Changing a minibinder against D,D-heptose 1,7-bisphosphate phosphatase

The target was a bacterial D,D-heptose 1,7-bisphosphate phosphatase.

Target sequence: MKRPVVFLDRDGTINEEVGYLNHLSRFRLLPRAAEGIRLLKEAGFAVVVITNQSGIARGFFPKTLVEEVHALMQELLAREGATLDGIYYCPHHPDEGCYCRKPRPGLVERAAQELGLDLCRAYVVGDRFTDLQLAKNINAKGVLVLTGYGRGEHLYYLPRLGLKPDLVAEDLFEAAQKIISHENLNR

Starting binder sequence: MKITKEEFLYLFSRFVRDYSGHKLTEEAVKKAVQEILKLFPELTEEELYEAYPKYYEELKKILGI

This is the structural model for those sequences.
Amino acid sequence: MKRPVVFLDRDGTINEEVGYLNHLSRFRLLPRAAEGIRLLKEAGFAVVVITNQSGIARGFFPKTLVEEVHALMQELLAREGATLDGIYYCPHHPDEGCYCRKPRPGLVERAAQELGLDLCRAYVVGDRFTDLQLAKNINAKGVLVLTGYGRGEHLYYLPRLGLKPDLVAEDLFEAAQKIISHENLNR
Amino acid sequence: MKITKEEFLYLFSRFVRDYSGHKLTEEAVKKAVQEILKLFPELTEEELYEAYPKYYEELKKILGI
Repeated sequence: MKRPVVFLDRDGTINEEVGYLNHLSRFRLLPRAAEGIRLLKEAGFAVVVITNQSGIARGFFPKTLVEEVHALMQELLAREGATLDGIYYCPHHPDEGCYCRKPRPGLVERAAQELGLDLCRAYVVGDRFTDLQLAKNINAKGVLVLTGYGRGEHLYYLPRLGLKPDLVAEDLFEAAQKIISHENLNR
Repeated sequence: MKITKEEFLYLFSRFVRDYSGHKLTEEAVKKAVQEILKLFPELTEEELYEAYPKYYEELKKILGI
């Protein structure tokens, strides 16, 4: 029994975008992120984080910090009744040509295998063009949130790339509402 | 195709941040120019290097430096 899935970017979607998040004190959930995740889980979606963390390879912060951030993220979400089915990250520099850095599908493919996910019923949510391209690369629906980089991406970058999101939302909570509605209409 | 002030400020700072975090090093500036040229084939490298000093103070504010 494979579950439908929402793949979430971390920075700018779940938590405030601060550039390279190099200290736990800079981690802060966006106001309605936990509510959005809870709605998706209640609607029967697996919720999986896929994030590029090239700051590791760039020497901006250690891998252990990323793991501590993810532990804190899960704790803060759990306080609001929200849980994640998985967290996957790419530690590589963009120049390394790895398969796991978004928009390449390596982490999605690994999550789908490990968690039993139905990629035919998948959404990718993020604040940058990379997430929309990932959605396209895996034949999923792309959802742009206007938090983080999302508003600037929507106005100034996506049009030049010819990328059109399937859905646009002010934040992760609105994204969750739109995904649930979209999935109900396309059953 | 022309580039607006808003497009330039957003894209330039975004590509600099992607490359170096927040530092306006010679390498980061060169990378940002190269990325913008891919999106705006009508522009020249000279035009972008001319725009960079014009908006330098605004770019520093955006990057927090």

Every structure and outcome described here was computed, and none was tested in an experiment.

Round 1. The starting binder, as the current lead, received E to N at position 7 and R to E at position 17. Predicted binding was much weaker. Both residues sat in the first helix, where E7 had rested against target Y156 and formed a salt bridge with target R160, while R17 had lain against target Y149. The variant could not be placed confidently on the target, so its contacts were unknown and neither change could be singled out.

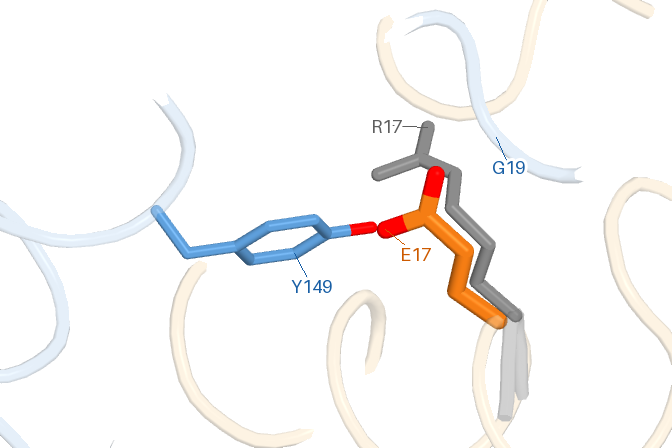
R to E at binder position 17 is laid onto the earlier pose near target G19 and Y149, with the old side chain gray, the new one orange and target residues blue. Each close-up shows one of several predicted models, with close polar atoms joined by dashes; a bond that most other predictions lack is treated as absent in the text.

Round 2. Changing E to F at position 6 and R to N at position 14 weakened predicted binding sharply. In the first helix, E6 had touched target Y156. R14 had reached target F129, E153 and Y157, forming a salt bridge with E153 despite the like charge of target R128 nearby. No reliable pose emerged. Asparagine is short and neutral, so loss of that bridge was a plausible cause, though F6 may have contributed.

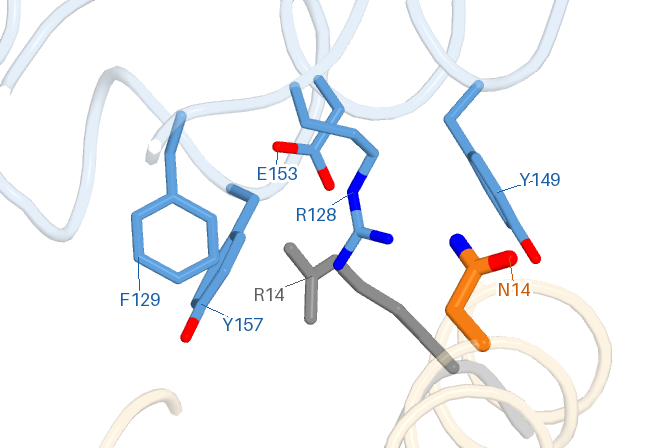
R to N at binder position 14 is shown with target R128, F129, Y149, E153 and Y157.

Round 3. With K to P at position 2 and R to D at position 17, predicted binding was essentially unchanged. Proline, like the lysine, only grazed target R160. D17 stayed against target Y149 and added a hydrogen bond to it, but lay near the like charge of target E17. Binder L39 lost its packing with target R160 and L161. Gains and losses may have cancelled, and the current lead was retained. An acid at position 17 could evidently be tolerated.

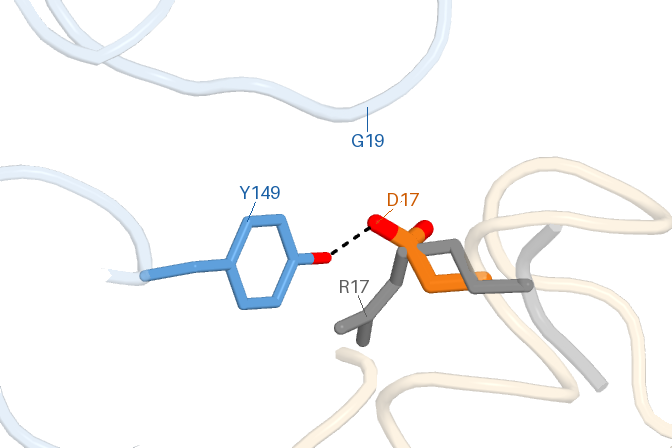
R to D at binder position 17 is shown near target G19 and Y149.

Round 4. R to D at position 14 came with F to Y at position 40, and predicted binding was far weaker. F40, in the loop after the second helix, had lain against target R160. The variant had no dependable pose, but charge offered a likely explanation: aspartate would put an acid where arginine had paired with the acidic target E153. The effect of tyrosine's added hydroxyl could not be separated out.

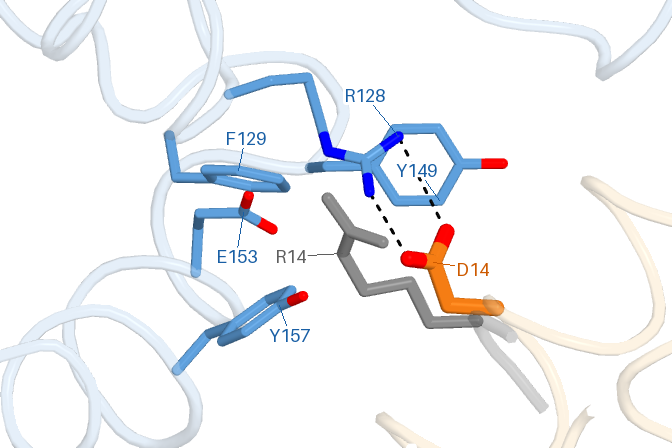
R to D at binder position 14 is shown with target R128, F129, Y149, E153 and Y157.

Round 5. Changing E to A at position 7 and Y to E at position 19 strengthened predicted binding, and this variant became the current lead. A7 still touched target Y156, while the salt bridge to target R160 was gone and so appeared dispensable. E19, at the end of the first helix, kept the backbone hydrogen bond to target R58, and its negative charge may have suited that arginine. Elsewhere, the backbone of binder L39 gained a hydrogen bond to R160, and binder R14 lost packing with target F129 and E153 while keeping its salt bridge. Either change could have driven the gain.

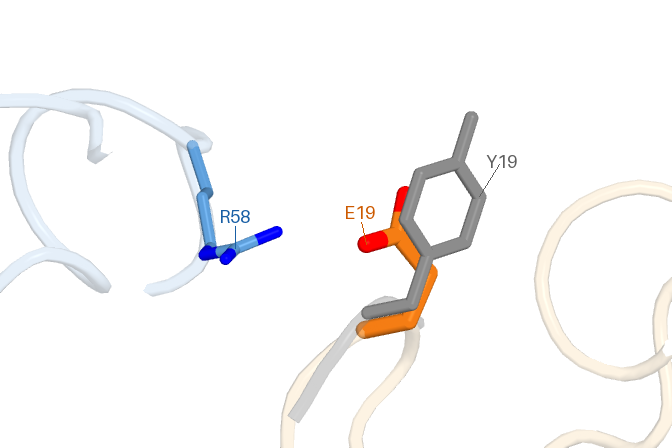
Y to E at binder position 19 is shown beside target R58.

Round 6. After Y to I at position 10 and D to W at position 18, predicted binding was much weaker. In the first helix, Y10 had nestled among target Y149, G152, E153 and Y156, hydrogen bonding to the backbone of Y149 and E153 and to the E153 side chain. D18 had formed a salt bridge with target R128 and backbone hydrogen bonds to target Y20 and R58. The new pose was too uncertain to read. Isoleucine lacks tyrosine's ring and hydroxyl, and tryptophan is bulky and uncharged, so either could have been costly.

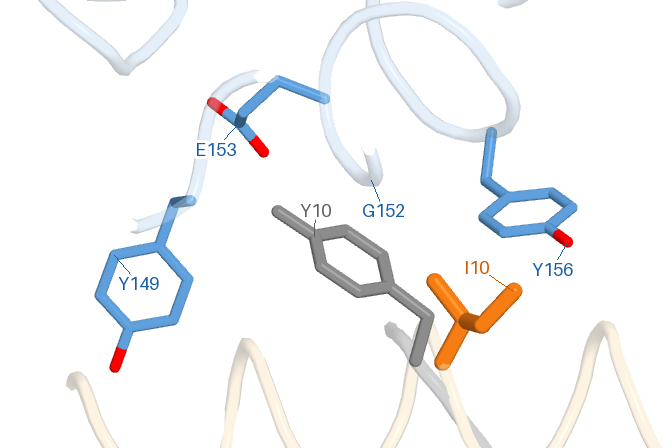
Y to I at binder position 10 is laid onto the earlier pose among target Y149, G152, E153 and Y156.

Round 7. E to L at position 6, together with R to Q at position 14, left predicted binding far weaker. L6 touched target Y156 as the glutamate had. Q14 still met target Y149 but lost Y157 and the salt bridge to E153. Binder Y10 also lost packing with Y149, and binder D18 its hydrogen bond to target Y20. A new contact between binder H22 and Y20 did not make up for this. The pattern suggested that a long polar side chain at position 14 was insufficient without a positive charge.

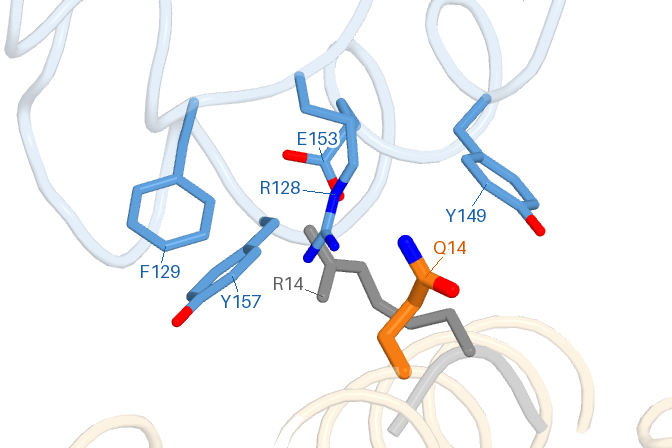
R to Q at binder position 14 is shown with target R128, F129, Y149, E153 and Y157.

Round 8. The changes were D to N at position 18 and G to Q at position 21, and predicted binding fell steeply. N18 kept the backbone hydrogen bonds to target Y20 and R58 but lost the salt bridge to target R128. In the following loop, Q21 pressed against target Y20 and F60, where glycine had only brushed Y20. Binder E19 lost its hydrogen bond to R58. Since asparagine is close to aspartate in shape, the missing charge was a likely factor, although replacing a flexible glycine might also have strained the loop.

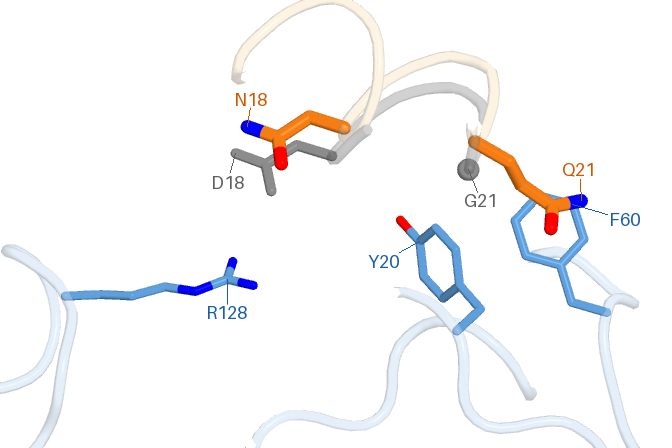
D to N at binder position 18 and G to Q at position 21 are shown with target Y20, F60 and R128.

Round 9. Pairing Y to G at position 10 with E to Q at position 19 made predicted binding much weaker. The variant found no trustworthy placement. Glycine removed the entire side chain that had fitted between target Y149 and Y156, and it also tends to destabilize helices. Glutamine removed the negative charge near target R58. Together with round 6, this pointed to Y10 as an anchor, though it was not changed alone.

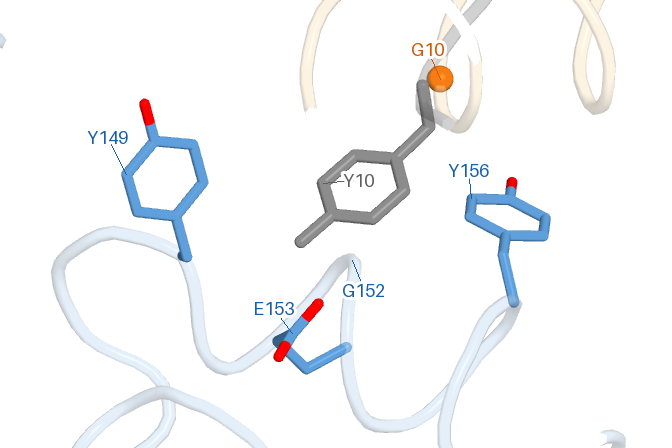
Y to G at binder position 10 is laid onto the earlier pose among target Y149, G152, E153 and Y156.

Round 10. With L to I at position 11 and E to V at position 19, predicted binding was again far weaker. I11, in the first helix, met target Y157 as leucine had. V19 lost the backbone hydrogen bond to target R58 and made only glancing contact with R58 and F60. Binder R14 shifted its packing from target Y149 to F129 and E153. Both new residues branch close to the backbone, which suits helices poorly and may have disturbed the fit.

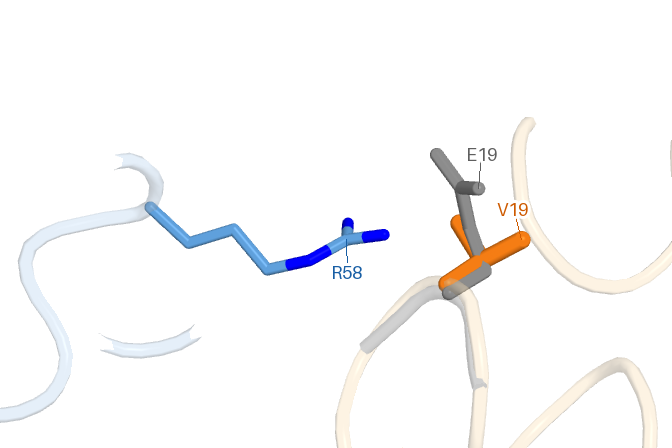
E to V at binder position 19 is shown beside target R58.

Round 11. H to G at position 22 and L to N at position 43 gave stronger predicted binding, and both were carried into the current lead. These loop positions had no persistent contact with the target before or after, so contacts did not explain the gain. Glycine and asparagine readily adopt turn conformations and might have helped the loops settle.

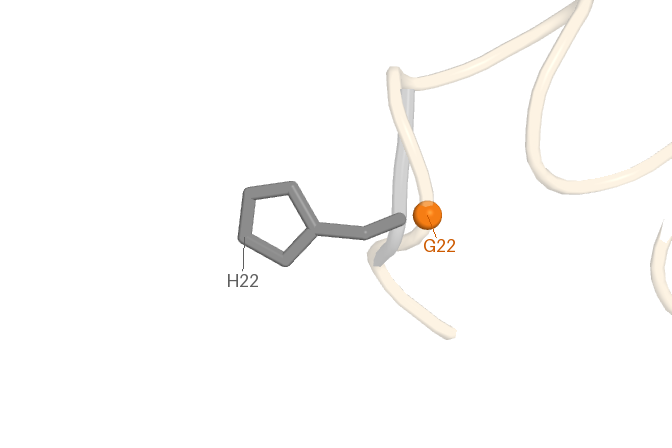
H to G at binder position 22 is shown, with no target residue close enough to be drawn.

Round 12. Changing R to T at position 14 and F to D at position 40 greatly weakened predicted binding. No convincing pose was obtained. Threonine could supply neither the reach to target Y157 nor the charge for target E153. Aspartate might in principle have paired with target R160, but it removed the ring that had rested against that arginine. Either loss could have mattered.

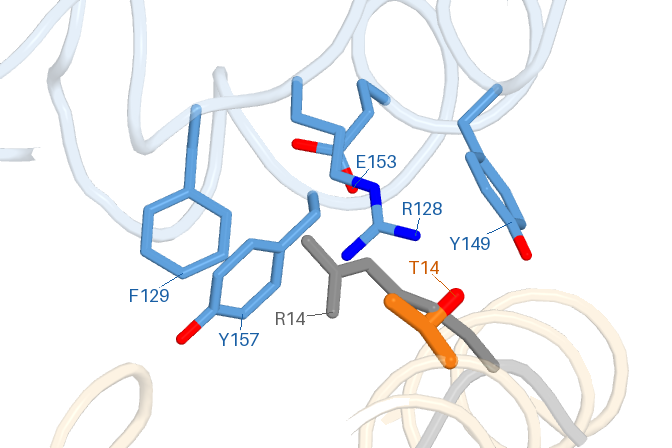
R to T at binder position 14 is shown with target R128, F129, Y149, E153 and Y157.

Round 13. R to Q at position 14 returned, now with P to A at position 41, and predicted binding was much weaker. Q14 touched target Y149, without arginine's contacts to E153 and Y157. The loop residue P41 had only skimmed target R160, and alanine made no lasting contact. Binder R17 gained packing with Y149, but Y10 lost it, and D18 and E19 lost their backbone hydrogen bonds to target Y20 and R58, respectively. The resemblance to round 7, despite a different accompanying change, implicated the loss of R14.

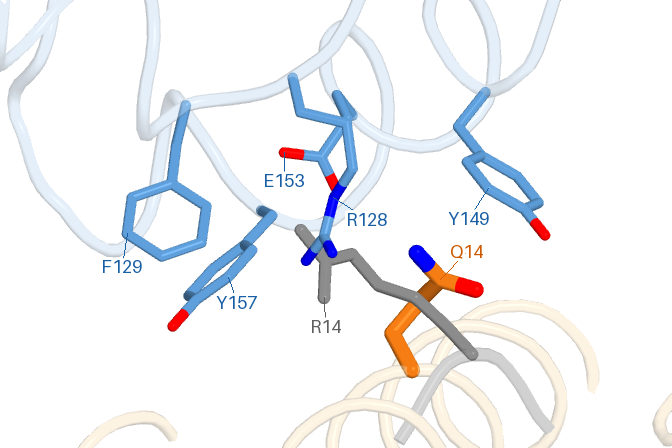
R to Q at binder position 14 is shown with target R128, F129, Y149, E153 and Y157.

Round 14. After L to V at position 39 and A to L at position 51, predicted binding was stronger, making this the current lead. In the second helix, V39 preserved leucine's packing with target Y157, R160 and L161 and its backbone hydrogen bond to R160. Position 51, in the third helix, stayed clear of the target. The unchanged contacts left the gain unexplained, although better packing within the binder was one possibility.

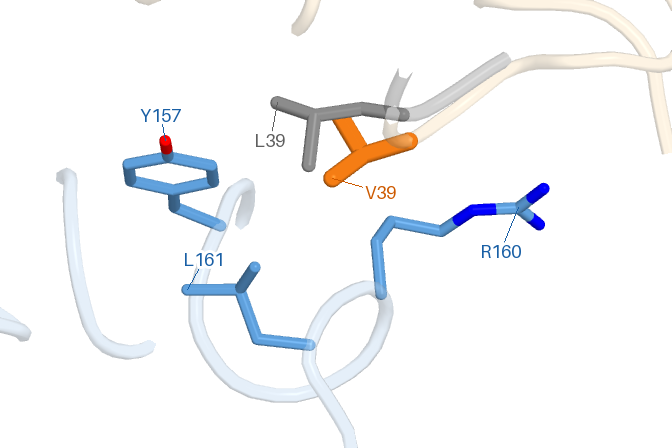
L to V at binder position 39 is shown with target Y157, R160 and L161.

Round 15. R to Y at position 17 and F to L at position 40 weakened predicted binding by a wide margin. Y17, like the arginine in the current lead, made only light contact with target Y20 and Y149. L40 still touched target R160, but R160 lost its hydrogen bond from the backbone of binder V39 and its salt bridge with binder E42. Phenylalanine may have held this loop in a shape that presented both neighbors to R160, though a cost from Y17 could not be excluded.

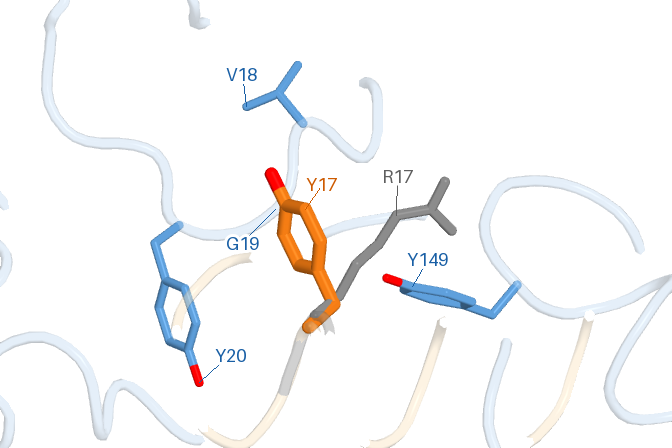
R to Y at binder position 17 is shown near target V18, G19, Y20 and Y149.

Round 16. With L to F at position 11 and E to I at position 19, predicted binding was weaker. F11 reached target Y156 as well as Y157, while I19 lost the backbone hydrogen bond to target R58. Binder Y10 lost its hydrogen bond to the backbone of target Y149, and binder V39 lost contact with target L161. The larger ring may have displaced its neighbors, or isoleucine may have repeated the apparent problem with valine at position 19. The current lead stood.

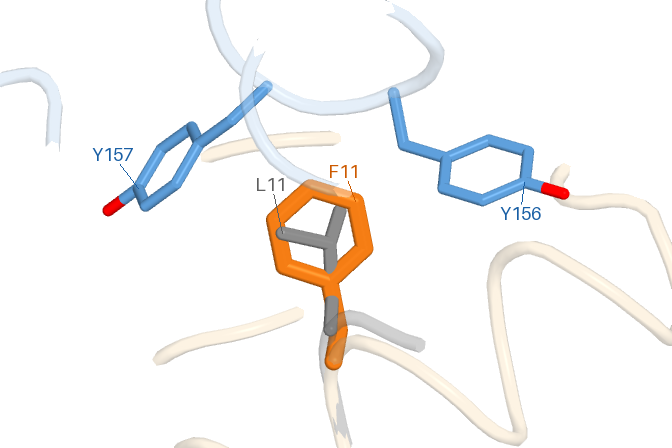
L to F at binder position 11 is shown with target Y156 and Y157.

The best design was the lead from round 14, with a confidently modelled interface and much stronger predicted binding than the start. It carried E to A at position 7, Y to E at 19, H to G at 22, L to V at 39, L to N at 43 and A to L at 51.

Final binder sequence: MKITKEAFLYLFSRFVRDESGGKLTEEAVKKAVQEILKVFPENTEEELYELYPKYYEELKKILGI

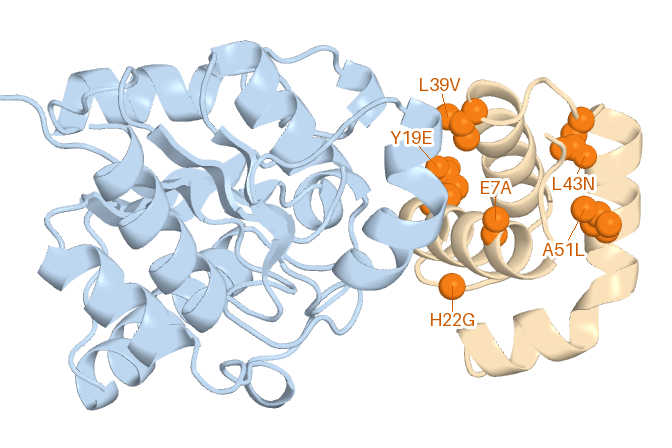
The final complex is shown with the target pale blue, the binder pale orange and the side chains that differ from the start as orange spheres.

For this target, the predictions favored a binder helix carrying tyrosine at position 10 to fit and hydrogen bond around target Y149 and E153, arginine at 14 to pair with E153, and aspartate at 18 to pair with target R128. Glutamate was the preferred residue at 19, near target R58. Binder L11, F15 and V39 provided hydrophobic cover for target Y157, and a small alanine sufficed at 7 against target Y156. Binder V39, F40 and E42 engaged target R160 through a backbone hydrogen bond, packing and charge.

The predictions argued most consistently against replacing binder R14. They also disfavored variants that lost Y10, the charge at 18 or the phenylalanine at 40, or that placed a branched hydrophobic residue at 19. Because changes came in pairs, these preferences remained inferences. Added contacts did not ensure stronger predicted binding, and the gains came with the central contacts preserved, sometimes through changes away from the interface.